A tryptophan on one helix of phosphoribosylglycinamide formyltransferase 1 is the landmark of this site. Two phenylalanines lie further along that helix, and nearby are an arginine-bearing strand and the target's C-terminal loop. The binder is a 90-residue minibinder. All structures and outcomes here are computational predictions, not experimental measurements.

Target sequence: MAPRLLVFADGTETGGGSGFANLVRRARSGSLDATIVGVVSSHENGGVRGYADEFNIPFRHMPKWDRTEDGYRFLVRFFSSDFVALSGYTKLARGLDPRTTFNIHPGPLPQFGGKGMHGDHVHEAVLAAYQRGELTHTEVCMHFVTEKYDEGPVFLRVRIPIHEDDTVETLRTRVNRAEHEWQPKFTRFVMLGLIAWDGINPNTLVGSLEFKLAT

Starting binder sequence: MARYEEDNEDIEFPNLASEGPEERVAFVSVMLREALPDPPEDLLDALERRFSNDDSSAEPVDSPDYPRRYTLVVEDGVVRLRVYRPRRED

Predicted structure:
């Protein structure tokens, strides 16, 4: 009945995983109509495992040697997943269906994307660009996932003001609040088919005409 | 005369470049109904009118019994939902 959502999230050995936790909470409160079928992490223990245990969500550690096309495809099939959400997942996902795999990124794309641009590194780079007068806002972006870091079409941009007195910590907190507000809503839109593309041509990024015409 | 709160967020709707004007209005209407928490019809109607009329006003839409404040901003064909947020009062 509800779409089956598999989450990939790294966290750290001692914390993190708040995006995963937020998705679970929203699914249980009914504001995200999904079944969270499992969470996959590159850390065997840590914040993501902690949330998985707390919520009784199946947990899978994905070690470096298993991060192959076959490894990712196996997990999607093992959980009978309809969709995959990357949330604070820093590794390159391979071989997944770009029509049903999507990510959330804590900064402007494409300018602050790519390999190595994750976590506080994004906020550090954005804040430095602000200080050079190159921008006035950071962003939260959601995008579909292809074989390259942060390359699929962007379907959510939340522009968030940067303040002169911001630090990495204050900017991270403001961005994280926006992530928690909007990630579940746009995840729901993708799972309902309101936001979709053909997996190849970004110009096919549209909502469903049948749904848009219904009341 | 009202001013935006310092932490106001702009949510950019997906690119609808291949859609006709009627399809764009329908999509925005669906997105508003699905994104906003229990939105009253007067709020939805006012937001849709701003979009349809290319209203240049940056003032939030008033809805007397609804605690959240929004407007739609259209710039260079890009549609954004502006969410008014008081800094440090959330």
């Amino acid at each position: 009945m509800a779409p089956r959502l598999l989450v990939f999230a790294d966290g750290t050995e001692t914390g993190g995983g708040s995006g995963f936790a937020n998705l679970v909470r929203r699914a249980r409160s009914g504001s995200l109509d999904a079944t969270i079928v499992g969470v996959v992490s590159s850390h065997e223990n840590g914040g993501v495992r902690g949330y998985a245990d707390e919520f009784n969500i199946p947990f899978r550690h994905m070690p470096k040697w298993d991060r192959t096309e076959d490894g990712y495809r196996f997990l999607v099939r093992f959980f009978s997943s309809d969709f995959v959400a990357l949330s604070g997942y820093t590794k390159l996902a391979r071989g997944l269906d770009p029509r049903t795999t999507f990510n959330i990124h804590p900064g402007p794309l494409p300018q602050f994307g790519g390999k190595g641009m994750h976590g506080d590194h994004v906020h550090e780079a954005v804040l430095a660009a602000y200080q050079r007068g190159e921008l006035t806002h950071t962003e939260v972006c959601m995008h579909f996932v292809t074989e390259k870091y942060d390359e699929g079409p962007v379907f959510l941009r939340v522009r968030i003001p940067i303040h002169e007195d911001d630090t990495v910590e204050t900017l991270r907190t403001r961005v994280n609040r926006a992530e928690h507000e909007w990630q579940p809503k746009f995840t729901r839109f993708v799972m309902l088919g309101l936001i979709a593309w053909d997996g190849i041509n970004p110009n096919t990024l549209v909502g469903s005409l049948e749904f848009k015409l219904a009341t | 005369m009202a001013r935006y709160e310092e932490d106001n967020e702009d949510i950019e709707f997906p690119n609808l470049a291949s859609e006709g004007p009627e399809e764009r209005v329908a999509f925005v209407s669906v997105m508003l109904r699905e994104a906003l928490p229990d939105p009253p019809e007067d709020l939805l109607d006012a937001l849709e009118r701003r979009f349809s009329n290319d209203d240049s006003s940056a003032e939030p839409v008033d809805s007397p019994d609804y605690p959240r404040r929004y407007t739609l901003v259209v710039e260079d064909g890009v549609v954004r939902l502006r969410v008014y947020r008081p800094r440090r009062e959330d």

Throughout, residue numbers above 90 belong to the target and the rest to the binder. The tryptophan is W182, and its aromatic neighbors are F186 and F189. In the starting model, the binder's first strand pairs with the target's strand through backbone hydrogen bonds from D10 to R159 and from E12 to R157. Between them, I11 rests against V158, W182 and F186. The binder's first helix brings M31, E34 and A35 to F189, while F27 and V30 lie against L194. Each step modifies the incumbent, meaning the best design so far, and is compared with it.

The first step combines L16->D and D55->G, and it scores far below the starting design. Both are loop positions with no consistent target contact beforehand, and the variant cannot be placed on the target with confidence. The contacts do not explain the drop, and the start remains the incumbent.

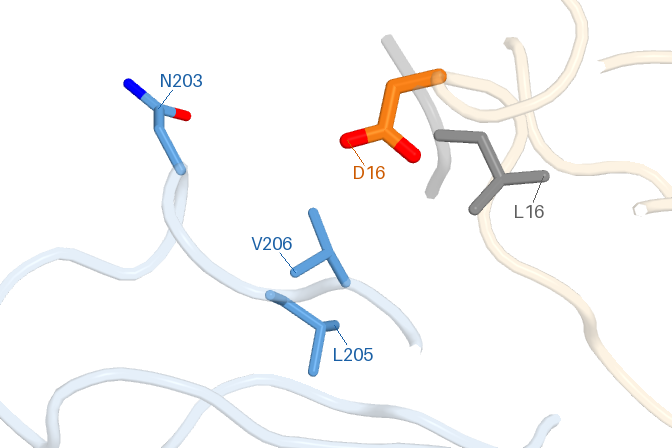
L16->D overlaid on the earlier pose near N203, L205 and V206, with the old side chain gray, the new one orange and target residues blue. Only one of the repeated predictions is pictured each time, with dashes for its possible hydrogen bonds; the text goes by what most predictions agree on, which may be fewer bonds.

Next come D10->E, L16->D and V78->F, which together are expected to enhance affinity greatly. E10 keeps the backbone hydrogen bond and salt bridge to R159, and its longer side chain now also lies along that arginine. D16 rests against V206 and forms a backbone hydrogen bond with G207, whereas F78 only grazes V154. Elsewhere, F13 gains contact with F186, and P14 with L205 and V206. The hydrogen bond from D7 to H163 is lost, as are the contacts of E23 with L209 and V30 with L194.

A plausible reading is that the binder now holds the target's C-terminal loop more closely, though no single substitution can take the credit. Since L16->D appears in both steps so far, the earlier drop probably reflects D55->G or the different sequence context. All three substitutions carry forward in the new incumbent.

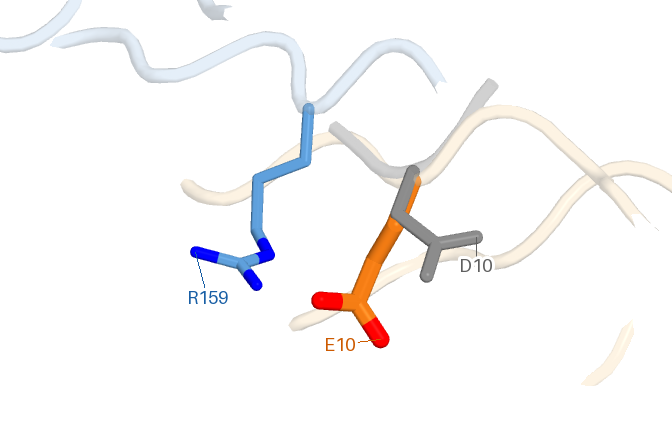
D10->E beside the target's R159.

With E10->M, I11->Y and P14->I, predicted binding is sharply reduced, and no reliable pose emerges. Methionine cannot form the salt bridge to R159, and tyrosine needs more room than the isoleucine lying against V158 and W182. P14 had nestled among F155, I195, L205, V206 and G207, where its compact, rigid ring may be hard to replace. Any of these changes could be responsible.

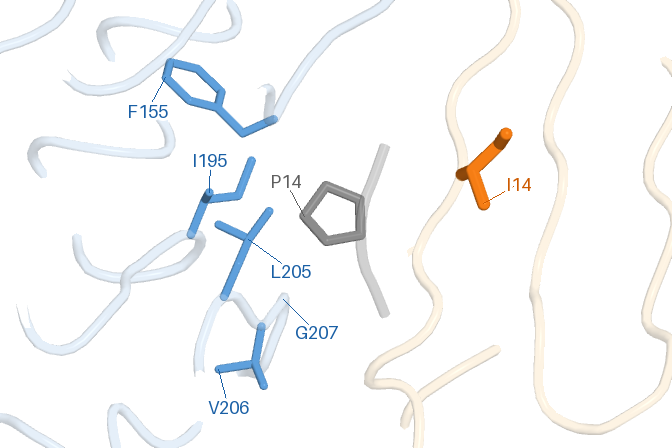
P14->I overlaid on the earlier pose among the target's F155, I195, L205, V206 and G207.

The combination of E12->Q, F13->L and A35->S is strongly disfavored by the calculation, which finds no dependable binding mode. Glutamine removes the negative charge beside R157, and leucine removes the aromatic ring that met F186. A35 had bonded to K185 through its backbone, which serine could also do, but a hydroxyl may be unwelcome so near the aromatic patch.

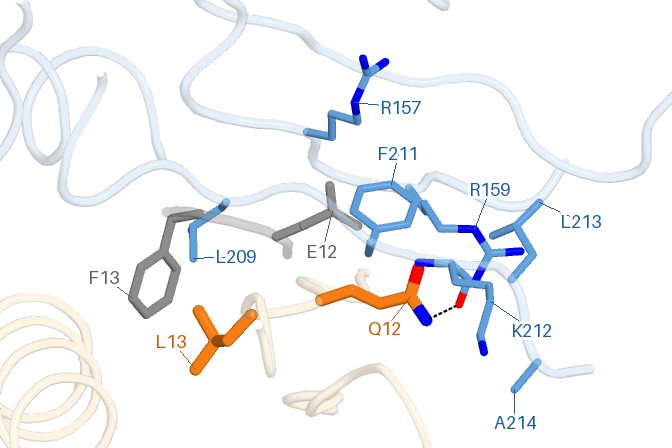
E12->Q and F13->L, with target residues including R157, R159, L209 and F211.

Pairing I11->V with E12->A is expected to reduce affinity substantially. Here the pose survives, which makes the result easier to read. V11 still meets V158 and W182 and even adds F186. A12 retains the backbone hydrogen bond to R157 but no longer lies against that residue, and P14 loses touch with G207. Strand pairing alone is apparently not enough, and the glutamate side chain may be what is missed, although the smaller valine could contribute.

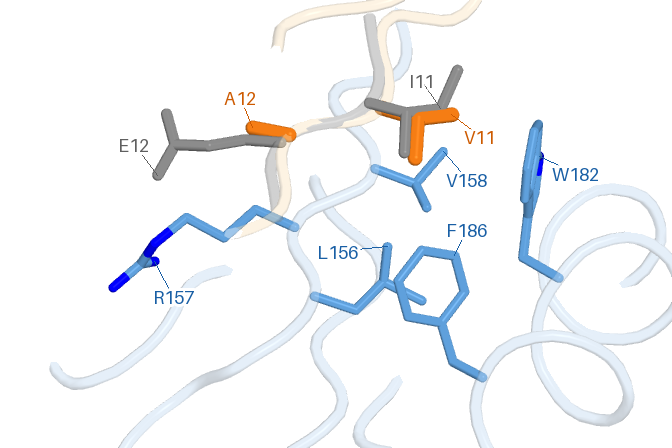
I11->V and E12->A facing the target's L156, R157, V158, W182 and F186.

A variant carrying E12->R and V30->S also scores well below the incumbent. The backbone bond to R157 again persists, but R12 now puts a positive charge next to that arginine. On the helix, V30 had rested on L209, which serine hardly reaches. Charge repulsion is a natural suspect, though this step cannot separate it from the lost hydrophobic contact.

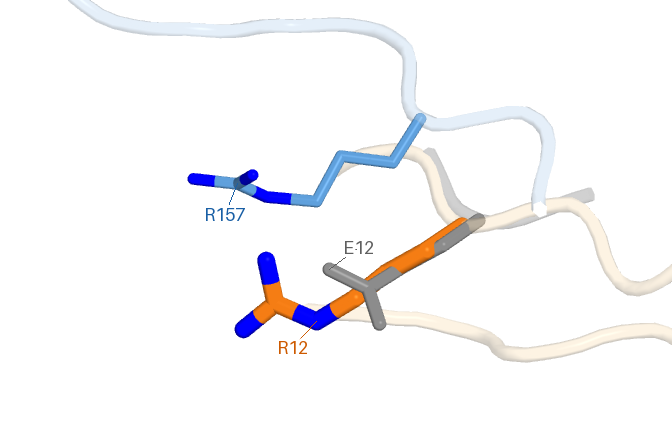
E12->R next to the target's R157.

With E10->Y and I11->Q, predicted binding falls steeply, and the binder's placement becomes uncertain. Tyrosine gives up the charge pairing with R159, while glutamine brings a polar amide to the nonpolar surface of V158 and W182. Neighboring strand residues point in opposite directions, so this pair probably disturbs both faces of the strand at once.

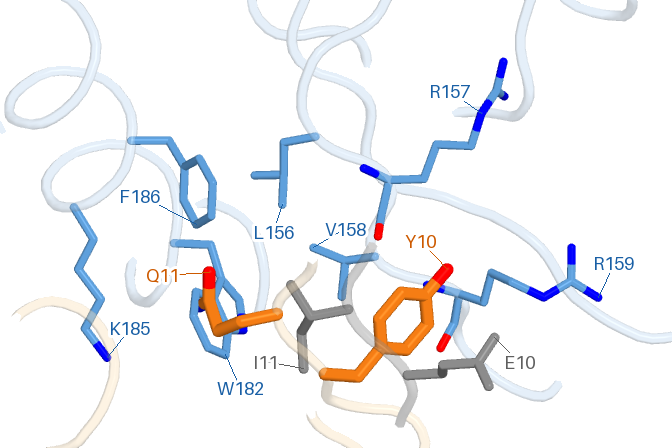
E10->Y and I11->Q overlaid on the earlier pose, near the target's R157, V158, R159, W182 and F186.

For E10->K, V30->I and A35->S, the calculation predicts a large loss of affinity and yields no trustworthy pose. Lysine reverses the charge facing R159, which is the most obvious chemical problem. Isoleucine is a modest enlargement beside L209, and serine again adds polarity at position 35, but neither can be judged separately.

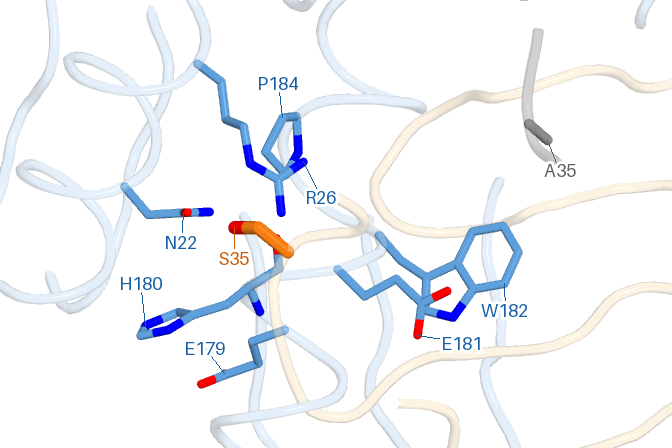
A35->S overlaid on the earlier pose, with target residues including E179, H180, E181, W182 and P184.

E9->M together with A35->D is heavily disfavored by the calculation, again without a settled pose. E9 lies against V158 and close to the like-charged E181, so methionine might seem a reasonable replacement. Aspartate at 35, however, is a poor helix former and would bring a charge near the aromatic patch. That cost could outweigh any relief at position 9, if there is any.

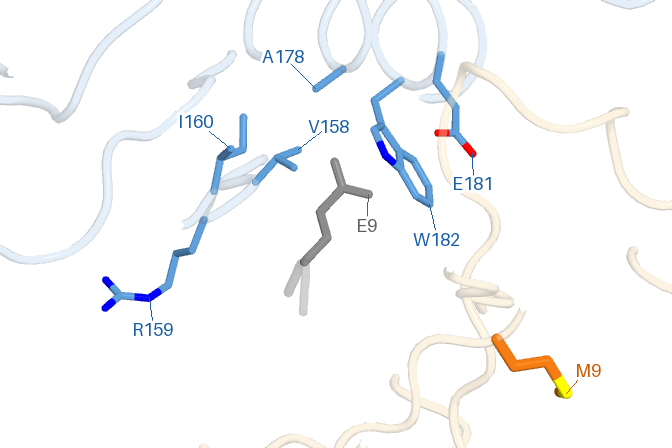
E9->M overlaid on the earlier pose near the target's V158, R159, I160, A178, E181 and W182.

The following step makes D16->S, E19->Q and R68->K, and predicted binding is much reduced. S16 keeps the backbone bond to G207 but leaves V206. E19 had a hydrogen bond to S208 and a salt bridge to K212, despite the nearby like charge of E210, whereas Q19 merely rests against S208. R68 had formed a salt bridge with E181, which K68 scarcely contacts. Three mild-looking substitutions each give something up, and the losses may add together.

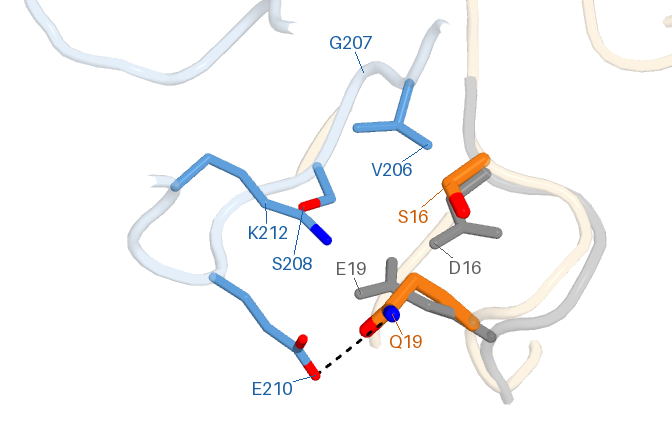
D16->S and E19->Q along the target's V206, G207, S208, E210 and K212.

Introducing E9->R, E10->R and F27->L gives a variant that scores far below the incumbent and has no well-defined position on the target. R9 could in principle pair with E181, but R10 would face R159 with the same charge. Leucine also shrinks the side chain that spanned L194, G207, S208 and L209. The result fits a preference for an acid at position 10 without isolating it.

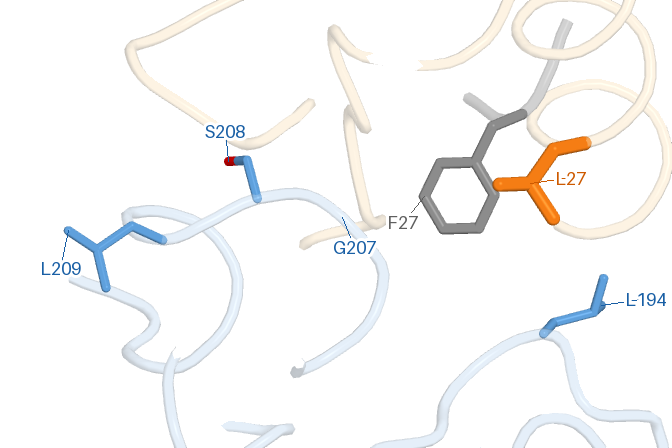
F27->L beside the target's L194, G207, S208 and L209.

D16->Y, A35->G and R68->Q are expected to reduce affinity severely, and the modelled complex is unreliable. Tyrosine puts a large ring where aspartate sat against V206 and bonded to G207. Glycine tends to destabilize a helix, which could loosen the backbone bond from position 35 to K185, and glutamine cannot keep the salt bridge with E181.

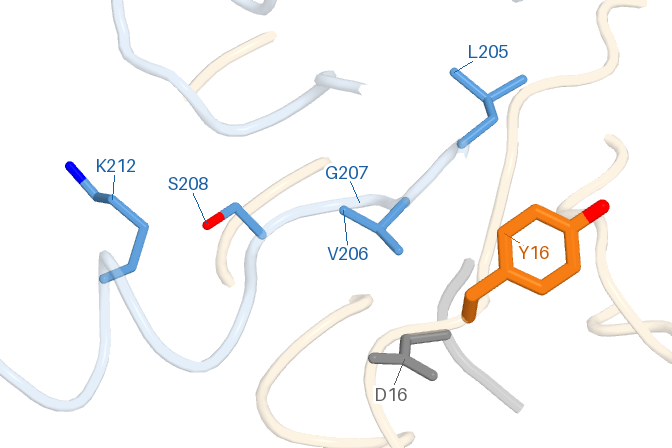
D16->Y near the target's L205, V206, G207, S208 and K212.

Taken together, P14->K, N15->F and R68->Y are strongly disfavored by the calculation, which cannot settle on a pose. Lysine places a long, charged side chain in the largely nonpolar niche that held the proline, which seems the likeliest difficulty. N15 only brushed G207, so it offers little guidance about phenylalanine, and tyrosine at 68 removes the charge that paired with E181.

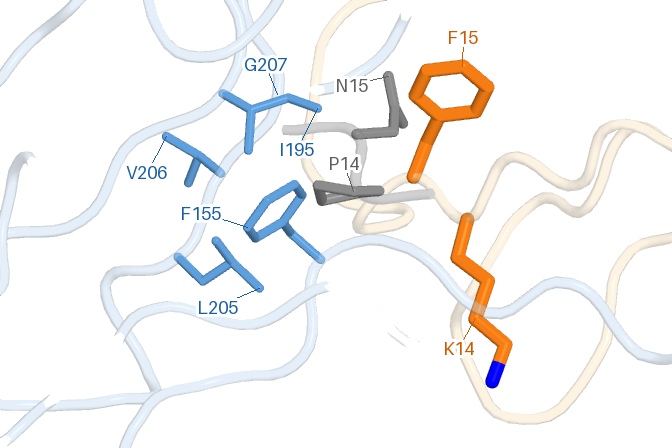
P14->K and N15->F overlaid on the earlier pose by the target's F155, I195, L205, V206 and G207.

When E9->S is combined with E19->Y, predicted binding drops a long way and confidence in the pose disappears. Serine removes the like charge near E181 but offers V158 less surface. Tyrosine forfeits the salt bridge to K212, as glutamine did earlier. Both results suggest that the acid at 19 is useful, though other substitutions accompany it each time.

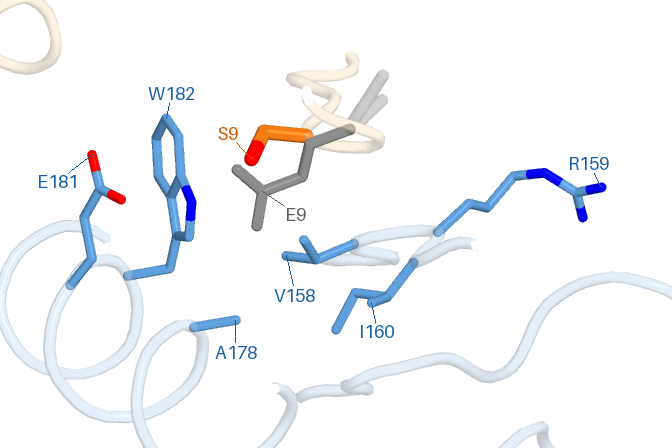
E9->S overlaid on the earlier pose near the target's V158, R159, I160, A178, E181 and W182.

F13->H, M31->L and F78->D together score far lower than the incumbent, with no convincing placement. Histidine makes the ring against F186 more polar, and branched leucine may not follow flexible methionine onto F186 and F189. F78 has little contact with the target, so any cost of aspartate there might come through the binder's own fold.

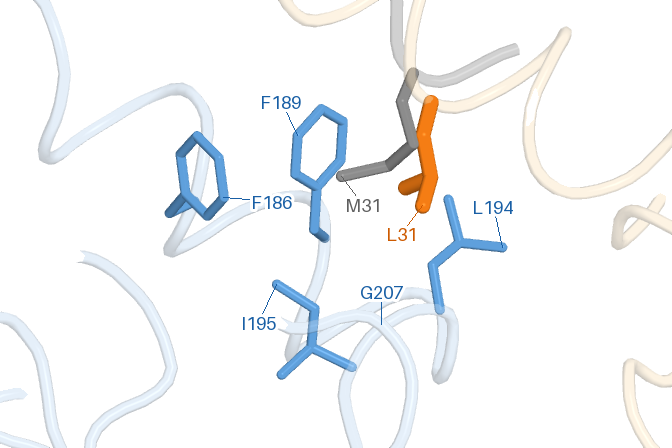
M31->L with the target's F186, F189, L194, I195 and G207.

With V30->S and E34->D, predicted binding is essentially unchanged, and the incumbent stays. D34 preserves both the salt bridge to R188 and the contact with F189. S30 largely lets go of L209, and F27 loses L194, at no apparent net cost. Because V30->S is tolerated here, E12->R becomes the more likely cause of the large drop when those two were paired.

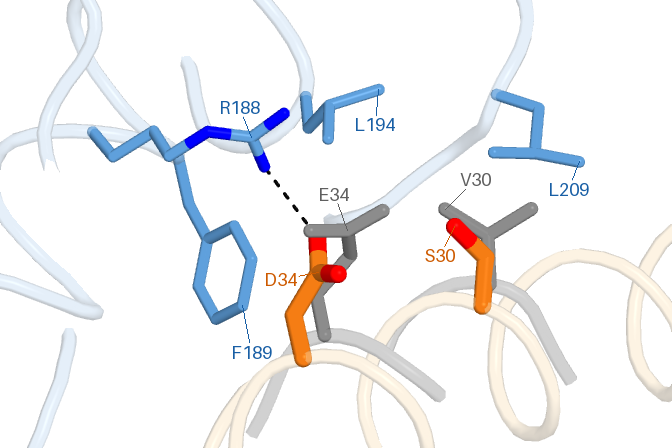
V30->S and E34->D near the target's R188, F189, L194 and L209.

The pair A35->I and R68->Y is expected to enhance affinity, and both substitutions are kept. I35 retains the backbone hydrogen bond to K185 and adds side-chain contact with W182, F186 and F189. Y68 gives up the salt bridge to E181 and has no consistent target contact, while E12 gains a salt bridge to R157.

Covering the aromatic patch with a larger hydrophobic residue is the likely source of the gain, although the substitutions are not tested apart. It would fit the poor results of the variants with serine, aspartate or glycine at 35. The R68 salt bridge is evidently dispensable in this design, which shifts suspicion for the earlier losses involving position 68 toward the accompanying substitutions.

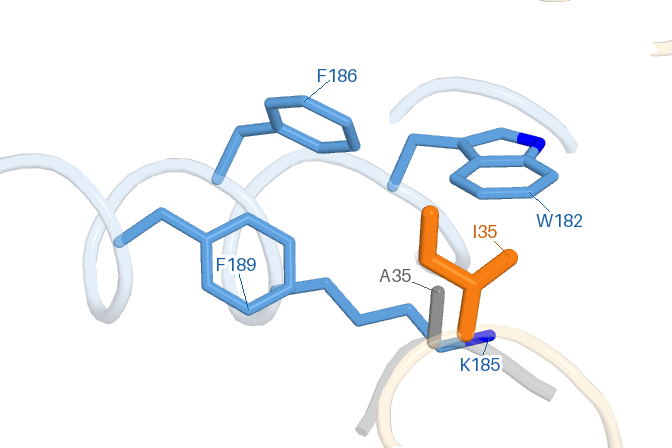
A35->I against the target's W182, K185, F186 and F189.

This variant is the best design overall. It carries D10->E, L16->D, A35->I, R68->Y and V78->F, scores far above the start, and has a confidently predicted interface.

Final binder sequence: MARYEEDNEEIEFPNDASEGPEERVAFVSVMLREILPDPPEDLLDALERRFSNDDSSAEPVDSPDYPYRYTLVVEDGFVRLRVYRPRRED

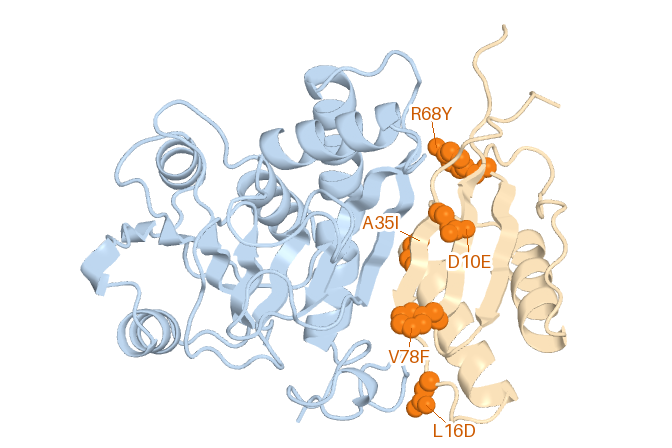
The whole final complex, with the target pale blue, the binder pale orange and side chains that differ from the start shown as orange spheres.

For this target, the predictions favor a binder strand that pairs with R157 and R159 and offers them acidic side chains, here E12 and E10. On the aromatic patch of W182, F186 and F189, they favor hydrophobic coverage from I11, F13, M31 and I35, with an acid at 34 reaching R188. Along the C-terminal loop, they favor a compact proline at 14, a phenylalanine at 27, and acids at 16 and 19, both of which pair with K212 in the final model.

Positions 30 and 68 look more forgiving, and either acid appears to serve at 34. The calculations argue against positive charges facing the strand's arginines, polar groups on the aromatic patch, and replacing the proline or the acids beside the loop. Since every step changes several residues, these preferences are inferences from the pattern as a whole.